A tryptophan lies on a strand of the DUF1877 family protein from Corynebacterium, in a site that mixes nonpolar side chains with acidic ones. This protein is the target of a 72-residue minibinder. All structures and binding effects described here are computed predictions, not experimental findings.

Target: MSVGVFFRLSDAEVSPLLNFDGCGKQLVQFLSDMQEQYVDSACEVDTAWDPIHCSLNPFEENQPLDHKAVVSGAHCLLDDIHIGWVTHLDPEQVKKVHSFLDELTDERFTRCYNVMPENLRNPEYGPQECASALGWLEKLRVFYGLAAQESKHVIFSVAF

Starting binder: MEERKKILSKKFGEEIDYLYYLIVENGEDLDKNDEMWLYFRFRRIFEDKGASEELLEIYDEYFLDLLELRNQ

Computed backbone of the complex, before any changes:
């Protein structure tokens, strides 16, 4: 199971990641060390990032960029299926994502989840997956609120 | 590619056909983040439906085959 983590980082904290000159495994190790050192800056969401992203971004519909950016960010720092997936949002993008999440109701999210094509839903966990995702979404909404208030960057990471 | 597809399709034929459509036939607007999300989403679906680790490794390589095909 692929666990997702979001980090809210200052300009100084994010700079080594944006200028990273190492391989992907070194990048993932750097983030793992950062998670241990900066516990309060990390938001762990288990596997919930996936159903959240699916609910907000059905591929057959035009979606605002803010919907994609909630999970997948705007800039890709690592895209290697053998190593991990790492993305970035700058502080202006973080504020837009926060505004979207702040206006996103549980009812609207649930409607989005329920219209997801069956090939992109897990039918065994459907109602429970949605309810669980709503709980994690609230944690993520609070996280983005703090990041926006602090004018921070957001890094999303999934690693093997 | 064709052998990996056959193996995967024995259990996940509809999912594999849909993934092929999303990547190869309708994938011209996908960026790298869309690709990573599709990879993880389908992998999770297969895991939840009981795919063995060996089958998931075949999926990993098949996914890379699809990206290579789309990029031609």
């Amino acid at each position: 199971m692929s666990v997702g983590v979001f980090f809210r980082l200052s300009d100084a904290e994010v700079s080594p990641l944006l200028n990273f000159d190492g391989c992907g495994k070194q990048l993932v190790q750097f983030l793992s060390d950062m998670q241990e050192q900066y516990v309060d800056s990390a938001c762990e969401v288990d596997t919930a990032w996936d159903p959240i992203h699916c609910s907000l971004n059905p591929f057959e519909e035009n979606q605002p960029l803010d919907h994609k950016a909630v999970v997948s960010g705007a800039h890709c720092l690592l895209d290697d299926i053998h190593i991990g997936w790492v993305t970035h949002l700058d502080p202006e993008q973080v504020k837009k994502v926060h505004s979207f999440l702040d206006e996103l109701t549980d009812e609207r999210f649930t409607r989005c989840y329920n219209v997801m094509p069956e090939n992109l839903r897990n039918p065994e966990y459907g109602p429970q997956e949605c309810a669980s995702a709503l709980g994690w979404l609230e944690k993520l909404r609070v996280f983005y609120g703090l990041a926006a208030q602090e004018s921070k960057h957001v890094i999303f990471s999934v690693a093997f | 590619m064709e052998e990996r597809k056959k193996i995967l399709s024995k259990k996940f034929g509809e999912e594999i056909d849909y993934l092929y459509y999303l990547i190869v036939e309708n994938g011209e607007d996908l960026d790298k983040n869309d690709e990573m999300w599709l990879y993880f989403r389908f992998r999770r679906i297969f895991e939840d439906k009981g795919a063995s680790e060996e089958l998931l490794e075949i999926y990993d390589e098949y996914f890379l085959d699809l990206l290579e095909l789309r990029n031609q």

The tryptophan is target W85, and the binder's second helix meets it with N33, M36, W37 and F40. Farther along that helix, R41 and R44 form salt bridges with target D50. Each step makes replacements in the incumbent, the best binder so far. Residues belong to the binder unless identified as the target's.

Against the starting design, L to I at position 30 with N to D at position 33 likely loses heavily on binding. Loop position 30 has no lasting contact in either form. N33 hydrogen-bonds to target W85 and the backbone of target S72, whereas D33 gives up these bonds and lies near target D79. Exchanging a hydrogen-bond donor for a repelling charge is the probable cost. The incumbent stands.

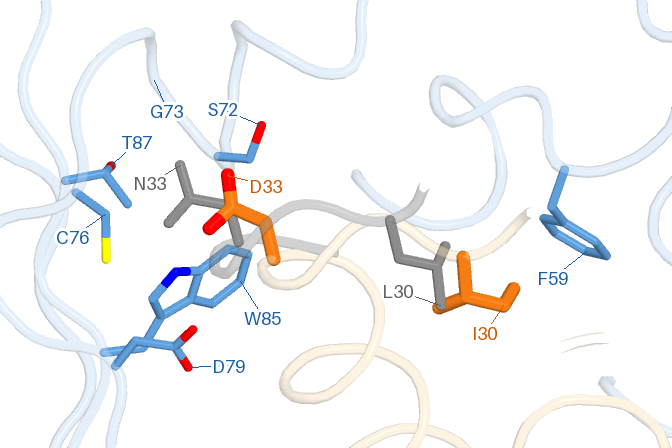
N to D at position 33 and L to I at position 30 near target S72, D79 and W85, with old side chains gray, new ones orange and target residues blue. In every panel, a dashed line is a polar contact in that particular model; a bond that most other predictions lack is treated as absent in the text.

Y to F at position 39 with K to M at position 49 pushes predicted binding essentially nowhere. F39 rests against target I81 and F160 just as the tyrosine does, which suggests that the hydroxyl is dispensable. Position 49, later in the second helix, makes no steady contact before or after. Neither replacement is kept.

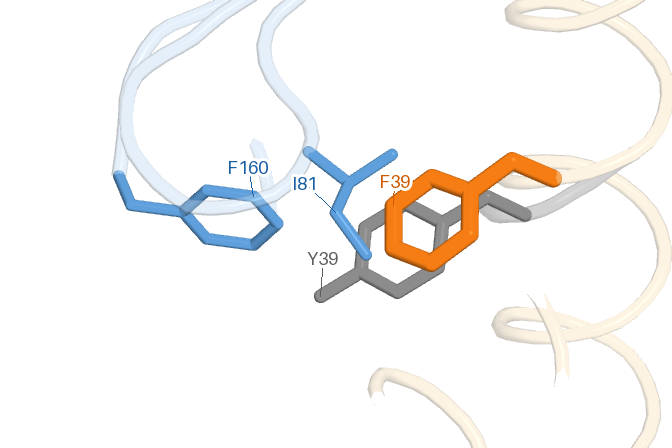
Y to F at position 39, beside target I81 and F160.

What M to I at position 36 and W to Y at position 37 produce is weaker predicted binding. I36 retains the methionine's partners and adds target F160, while Y37 stays against target H53, C54, F59 and W85. However, Y39 loses target F160 and F40 loses target W85. The new shapes may disturb their neighbors' packing, and the pair is dropped.

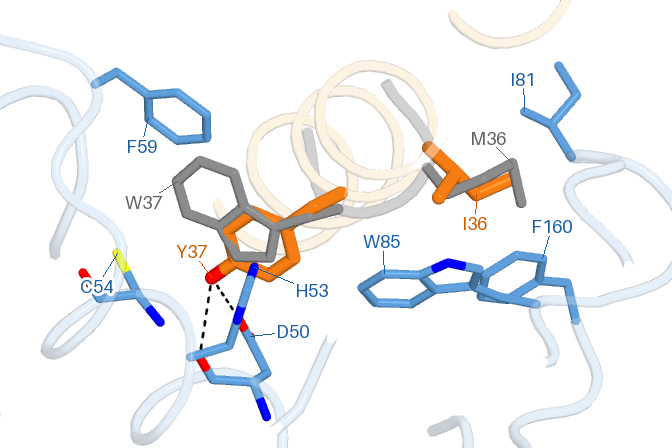
W to Y at position 37 and M to I at position 36, among target D50, H53, F59, I81 and W85.

Applied to the incumbent, Y to Q at position 39 with E to N at position 47 disfavors binding in the model. Q39 reaches target I81 but not target F160, and F40 slips from target W85 and V158. E47 only grazes target M1, so the likelier cause is the exchange of a broad ring for a flexible polar chain. The incumbent remains.

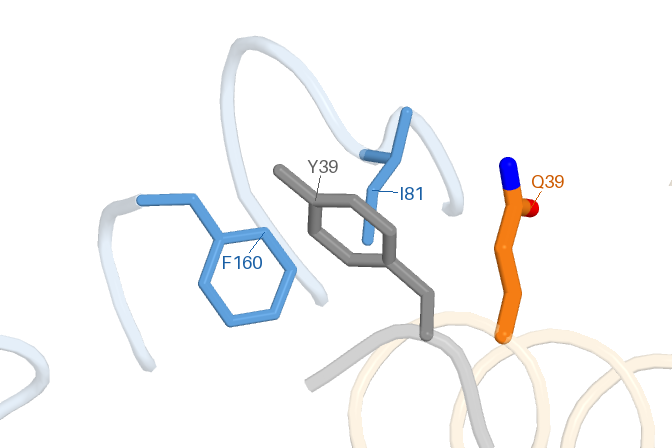
Y to Q at position 39, with target I81 and F160.

It seems from the prediction that Y to L at position 39 with D to T at position 48 is strongly unfavorable to binding. Leucine also misses target F160, and T48 keeps target Y125 but loses target N122. Nonpolar character alone may not substitute for a ring at 39, though these modest changes do not fully explain so large a loss. Both are discarded.

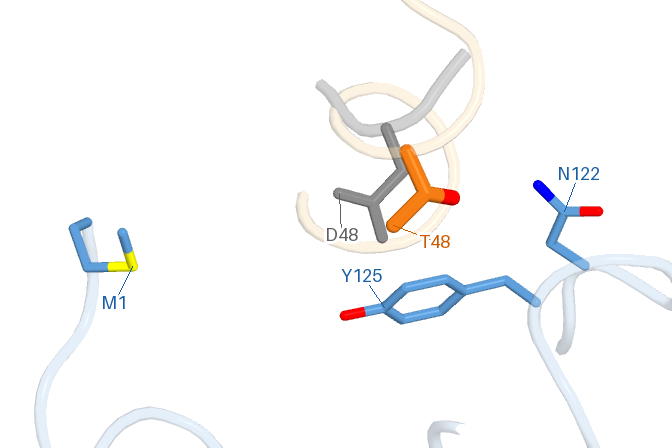
D to T at position 48, near target N122 and Y125.

Against the incumbent, D to Y at position 31 with K to Y at position 32 likely loses by a wide margin. Here, where a loop enters the second helix, D31 pairs with target K68 and K32 lies against target C76 and D79. The tyrosines give up those interactions and sit near target N57. Bulky neutral rings apparently cannot stand in for complementary charges, and neither is retained.

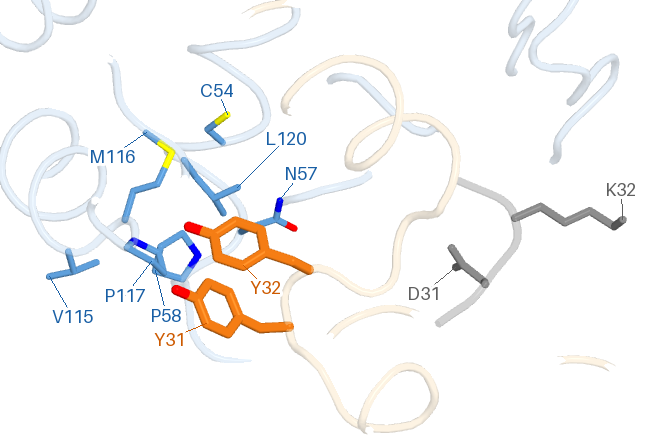
D to Y at position 31 and K to Y at position 32 near target N57 and P58, with the old binder laid onto the new pose.

L to M at position 30 with R to Y at position 41 pushes expected binding sharply downward. Position 30 again has no stable partner. Y41 still touches target C54 and L120, but lacks the arginine's salt bridge to target D50 and its hydrogen bond to the backbone of target L120. Bulk alone appears insufficient here, and the incumbent holds.

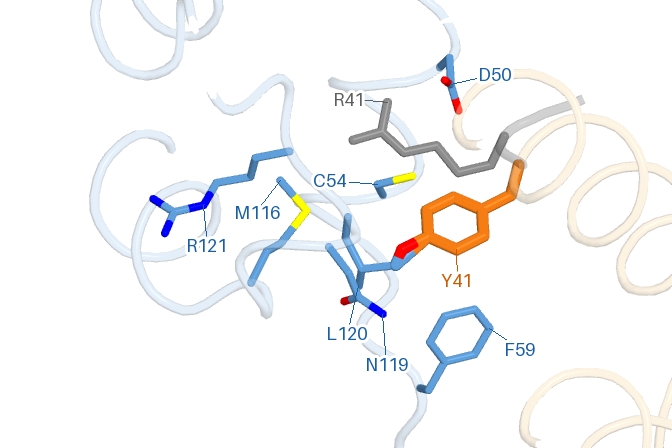
R to Y at position 41, beside target D50, C54 and L120.

What L to F at position 38 and R to Q at position 41 produce is much weaker computed binding. The variant cannot be placed reliably, so its contacts are unknown. Glutamine lacks the charge that pairs with target D50, and phenylalanine may crowd target F59, where L38 rests. Either could contribute, and both are set aside.

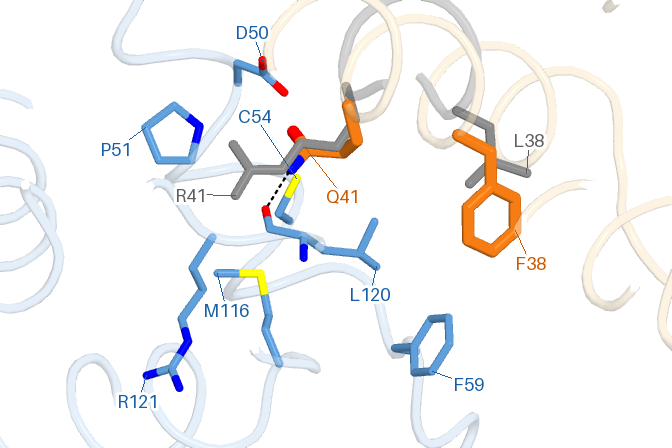
R to Q at position 41 and L to F at position 38, with target D50, F59 and L120.

Applied to the incumbent, M to S at position 36 with R to H at position 44 is predicted to disfavor binding greatly. No dependable arrangement emerges. Serine is probably too small to span target I81 and W85 as M36 does, while the shorter, mostly neutral histidine is ill suited to bridging target D50 and E129. The starting design is retained.

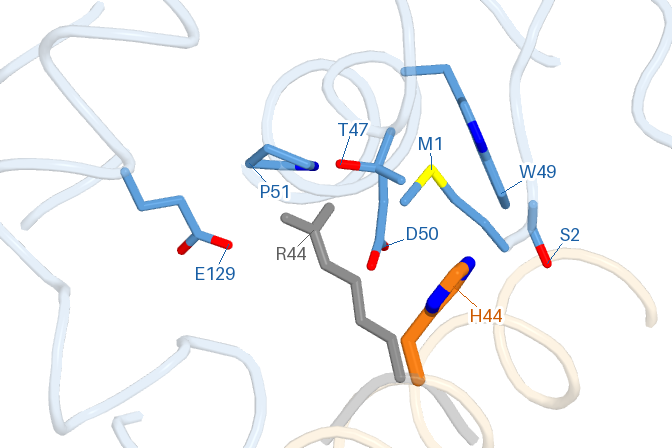
R to H at position 44, near target T47, D50 and E129.

It seems that R to E at position 41 with D to N at position 48 is very unfavorable to modelled binding. The complex is too uncertain for contacts to be read. Glutamate would put a negative charge where arginine pairs with target D50, a plausible source of repulsion, but this step cannot separate the replacements. Neither is adopted.

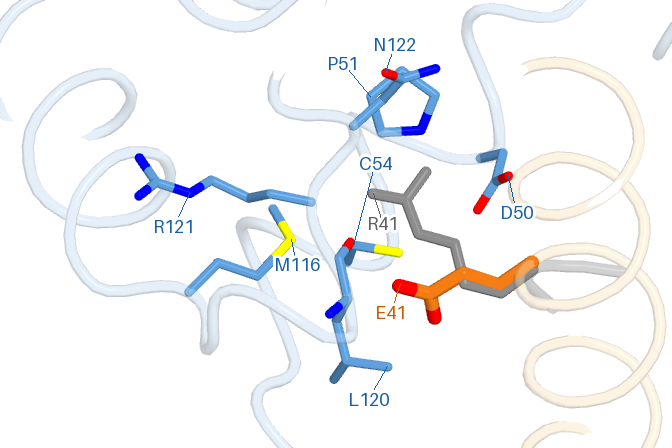
R to E at position 41 near target D50 and L120, with the variant laid onto the earlier design's pose.

Against the incumbent, Y to R at position 18 with D to N at position 48 likely wins on binding. On the first helix, R18 turns a hydrogen bond with target E60 into a salt bridge. N48 leaves target N122 and Y125, hydrogen-bonds to the target backbone at N119 and R121, and touches target P123. An amide can donate hydrogen bonds where a carboxylate cannot, so both replacements may help, and the preceding loss now points more toward E41. Meanwhile D31 loses target K68, and W37 loses target C54 and W85. This variant becomes the incumbent.

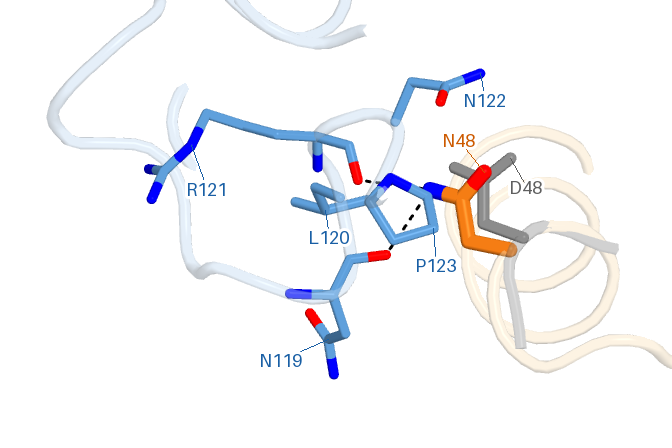
D to N at position 48 beside target N119, R121 and P123, with the old binder laid onto the new pose.

E to Q at position 15 with K to M at position 49 pushes predicted binding upward. Position 15, on the first helix, only brushes target N119 either way, but M49 now settles against that residue. The same methionine finds no partner in the earlier step with F39, so its value may depend on the altered pose. Removing the charge at 15 could also matter. Both are carried forward.

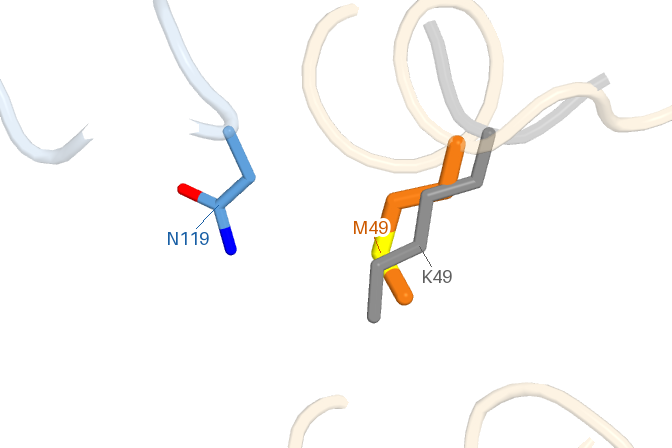
K to M at position 49, with target N119.

What D to E at position 34 and W to A at position 37 produce is tighter predicted binding. The longer E34 keeps the salt bridge with target K68 and also reaches target F59. W37, by now lying against target H53, N57 and E60, gives way to an alanine that scarcely meets the surface, and F40 gains target V158. Removing the large ring may let the helix seat better, although the gain cannot be assigned to either replacement alone. Both enter the incumbent.

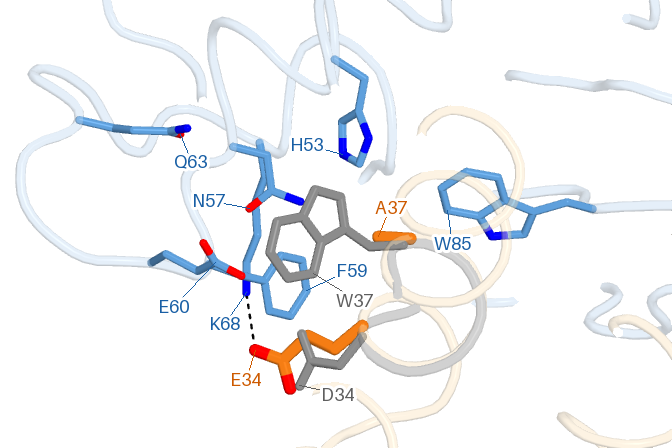
W to A at position 37 and D to E at position 34, among target H53, F59, K68 and W85.

Applied to this incumbent, D to T at position 31 with N to D at position 71 strongly disfavors computed binding. Neither the loop position nor position 71, at the end of the third helix, holds a steady contact before or after. The contacts do not explain this result, and the pair is rejected.

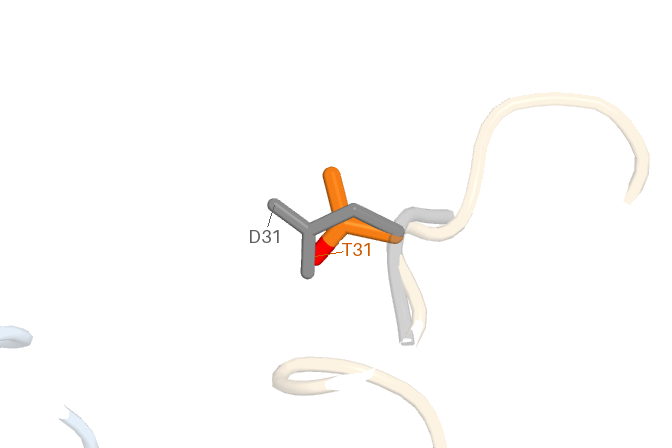
D to T at position 31, with no target residue near enough to draw.

It seems that R to L at position 44 with E to M at position 61 is unfavorable to predicted binding. L44 touches target T47 and D50 but cannot form the salt bridges to target D50 and E129. On the third helix, M61 loses the hydrogen bond to target H82, and the binder as a whole shifts. Nonpolar contact apparently fails to repay the lost polar interactions. The incumbent stays.

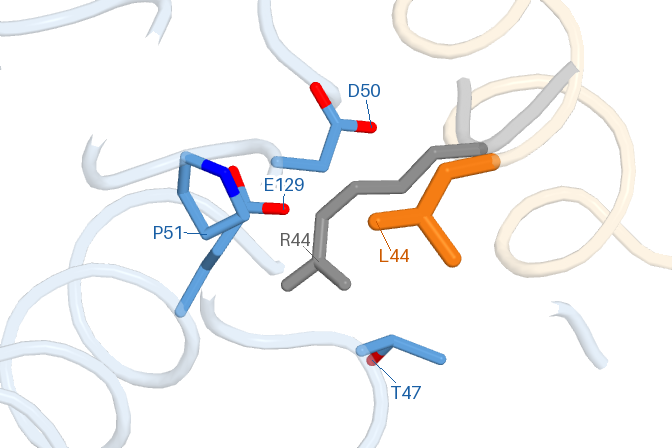
R to L at position 44 near target T47, D50 and E129, with the old binder laid onto the new pose.

Against the incumbent, Q to H at position 15 with R to E at position 44 likely loses badly on binding. The variant has no trustworthy placement. Since Q15 is marginal to the interface, the likelier cause is the negative charge directed at target D50 and E129. Neither replacement is taken up.

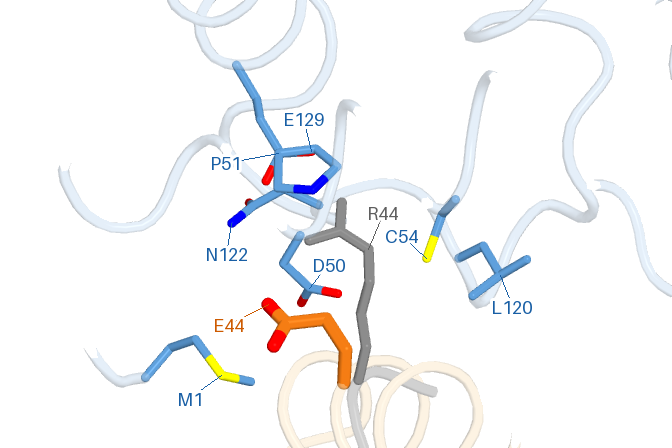
R to E at position 44 near target D50 and E129, with the variant laid onto the earlier design's pose.

R to K at position 18 with L to K at position 38 pushes modelled binding far downward, and the bound arrangement is again uncertain. K18 preserves the charge facing target E60 but has less reach, while K38 puts a charge where leucine covers target F59. Burying that charge may be costly, though its effect is not isolated. The incumbent is unchanged.

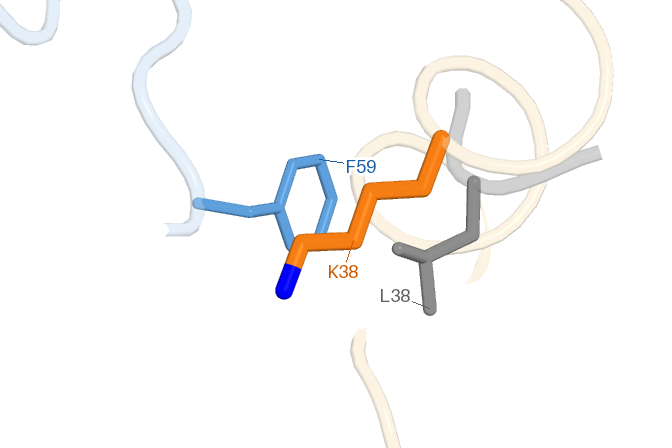
L to K at position 38 beside target F59, with the variant laid onto the earlier design's pose.

The best design overall therefore carries Q15, R18, E34, A37, N48 and M49. It is predicted to bind far better than the start, and its interface is modelled with confidence.

Final binder: MEERKKILSKKFGEQIDRLYYLIVENGEDLDKNEEMALYFRFRRIFENMGASEELLEIYDEYFLDLLELRNQ

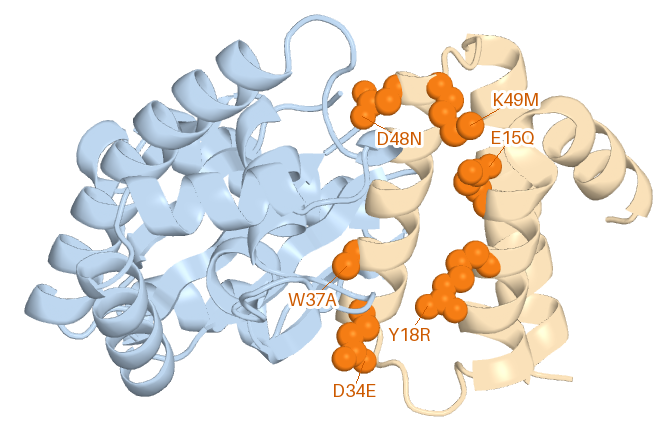
The whole final complex, with the target pale blue, the binder pale orange and the side chains that differ from the start as orange spheres.

The predictions favor a binder that lays one helix across the site, with a nonpolar center and polar flanks. At the center, M36 and F40 cover target W85 and nearby nonpolar residues, L38 meets target F59, and an aromatic ring at 39, either Y or F, meets target I81. Position 37 needs no large ring, at least alongside E34. Arginine is preferred at 44, where it bridges target D50 and E129, and at 41, although in the final complex R41 lies against target F59 and L120 without its original salt bridge.

On one flank, the favored residues are K32 near target D79, a neutral amide at 33 for target S72 and W85, and glutamate at 34 for target K68. On the other, an amide at 48 and methionine at 49 engage the target loop around N119. The outer helices add R18 for target E60, E61 for target H82 and L64 for target I81. Because the replacements come in pairs, each preference is an inference. Within that limit, the predictions argue against acids at 33, 41 or 44, neutral substitutes for those two arginines, a charge at 38, a small polar residue at 36 and loss of the ring at 39.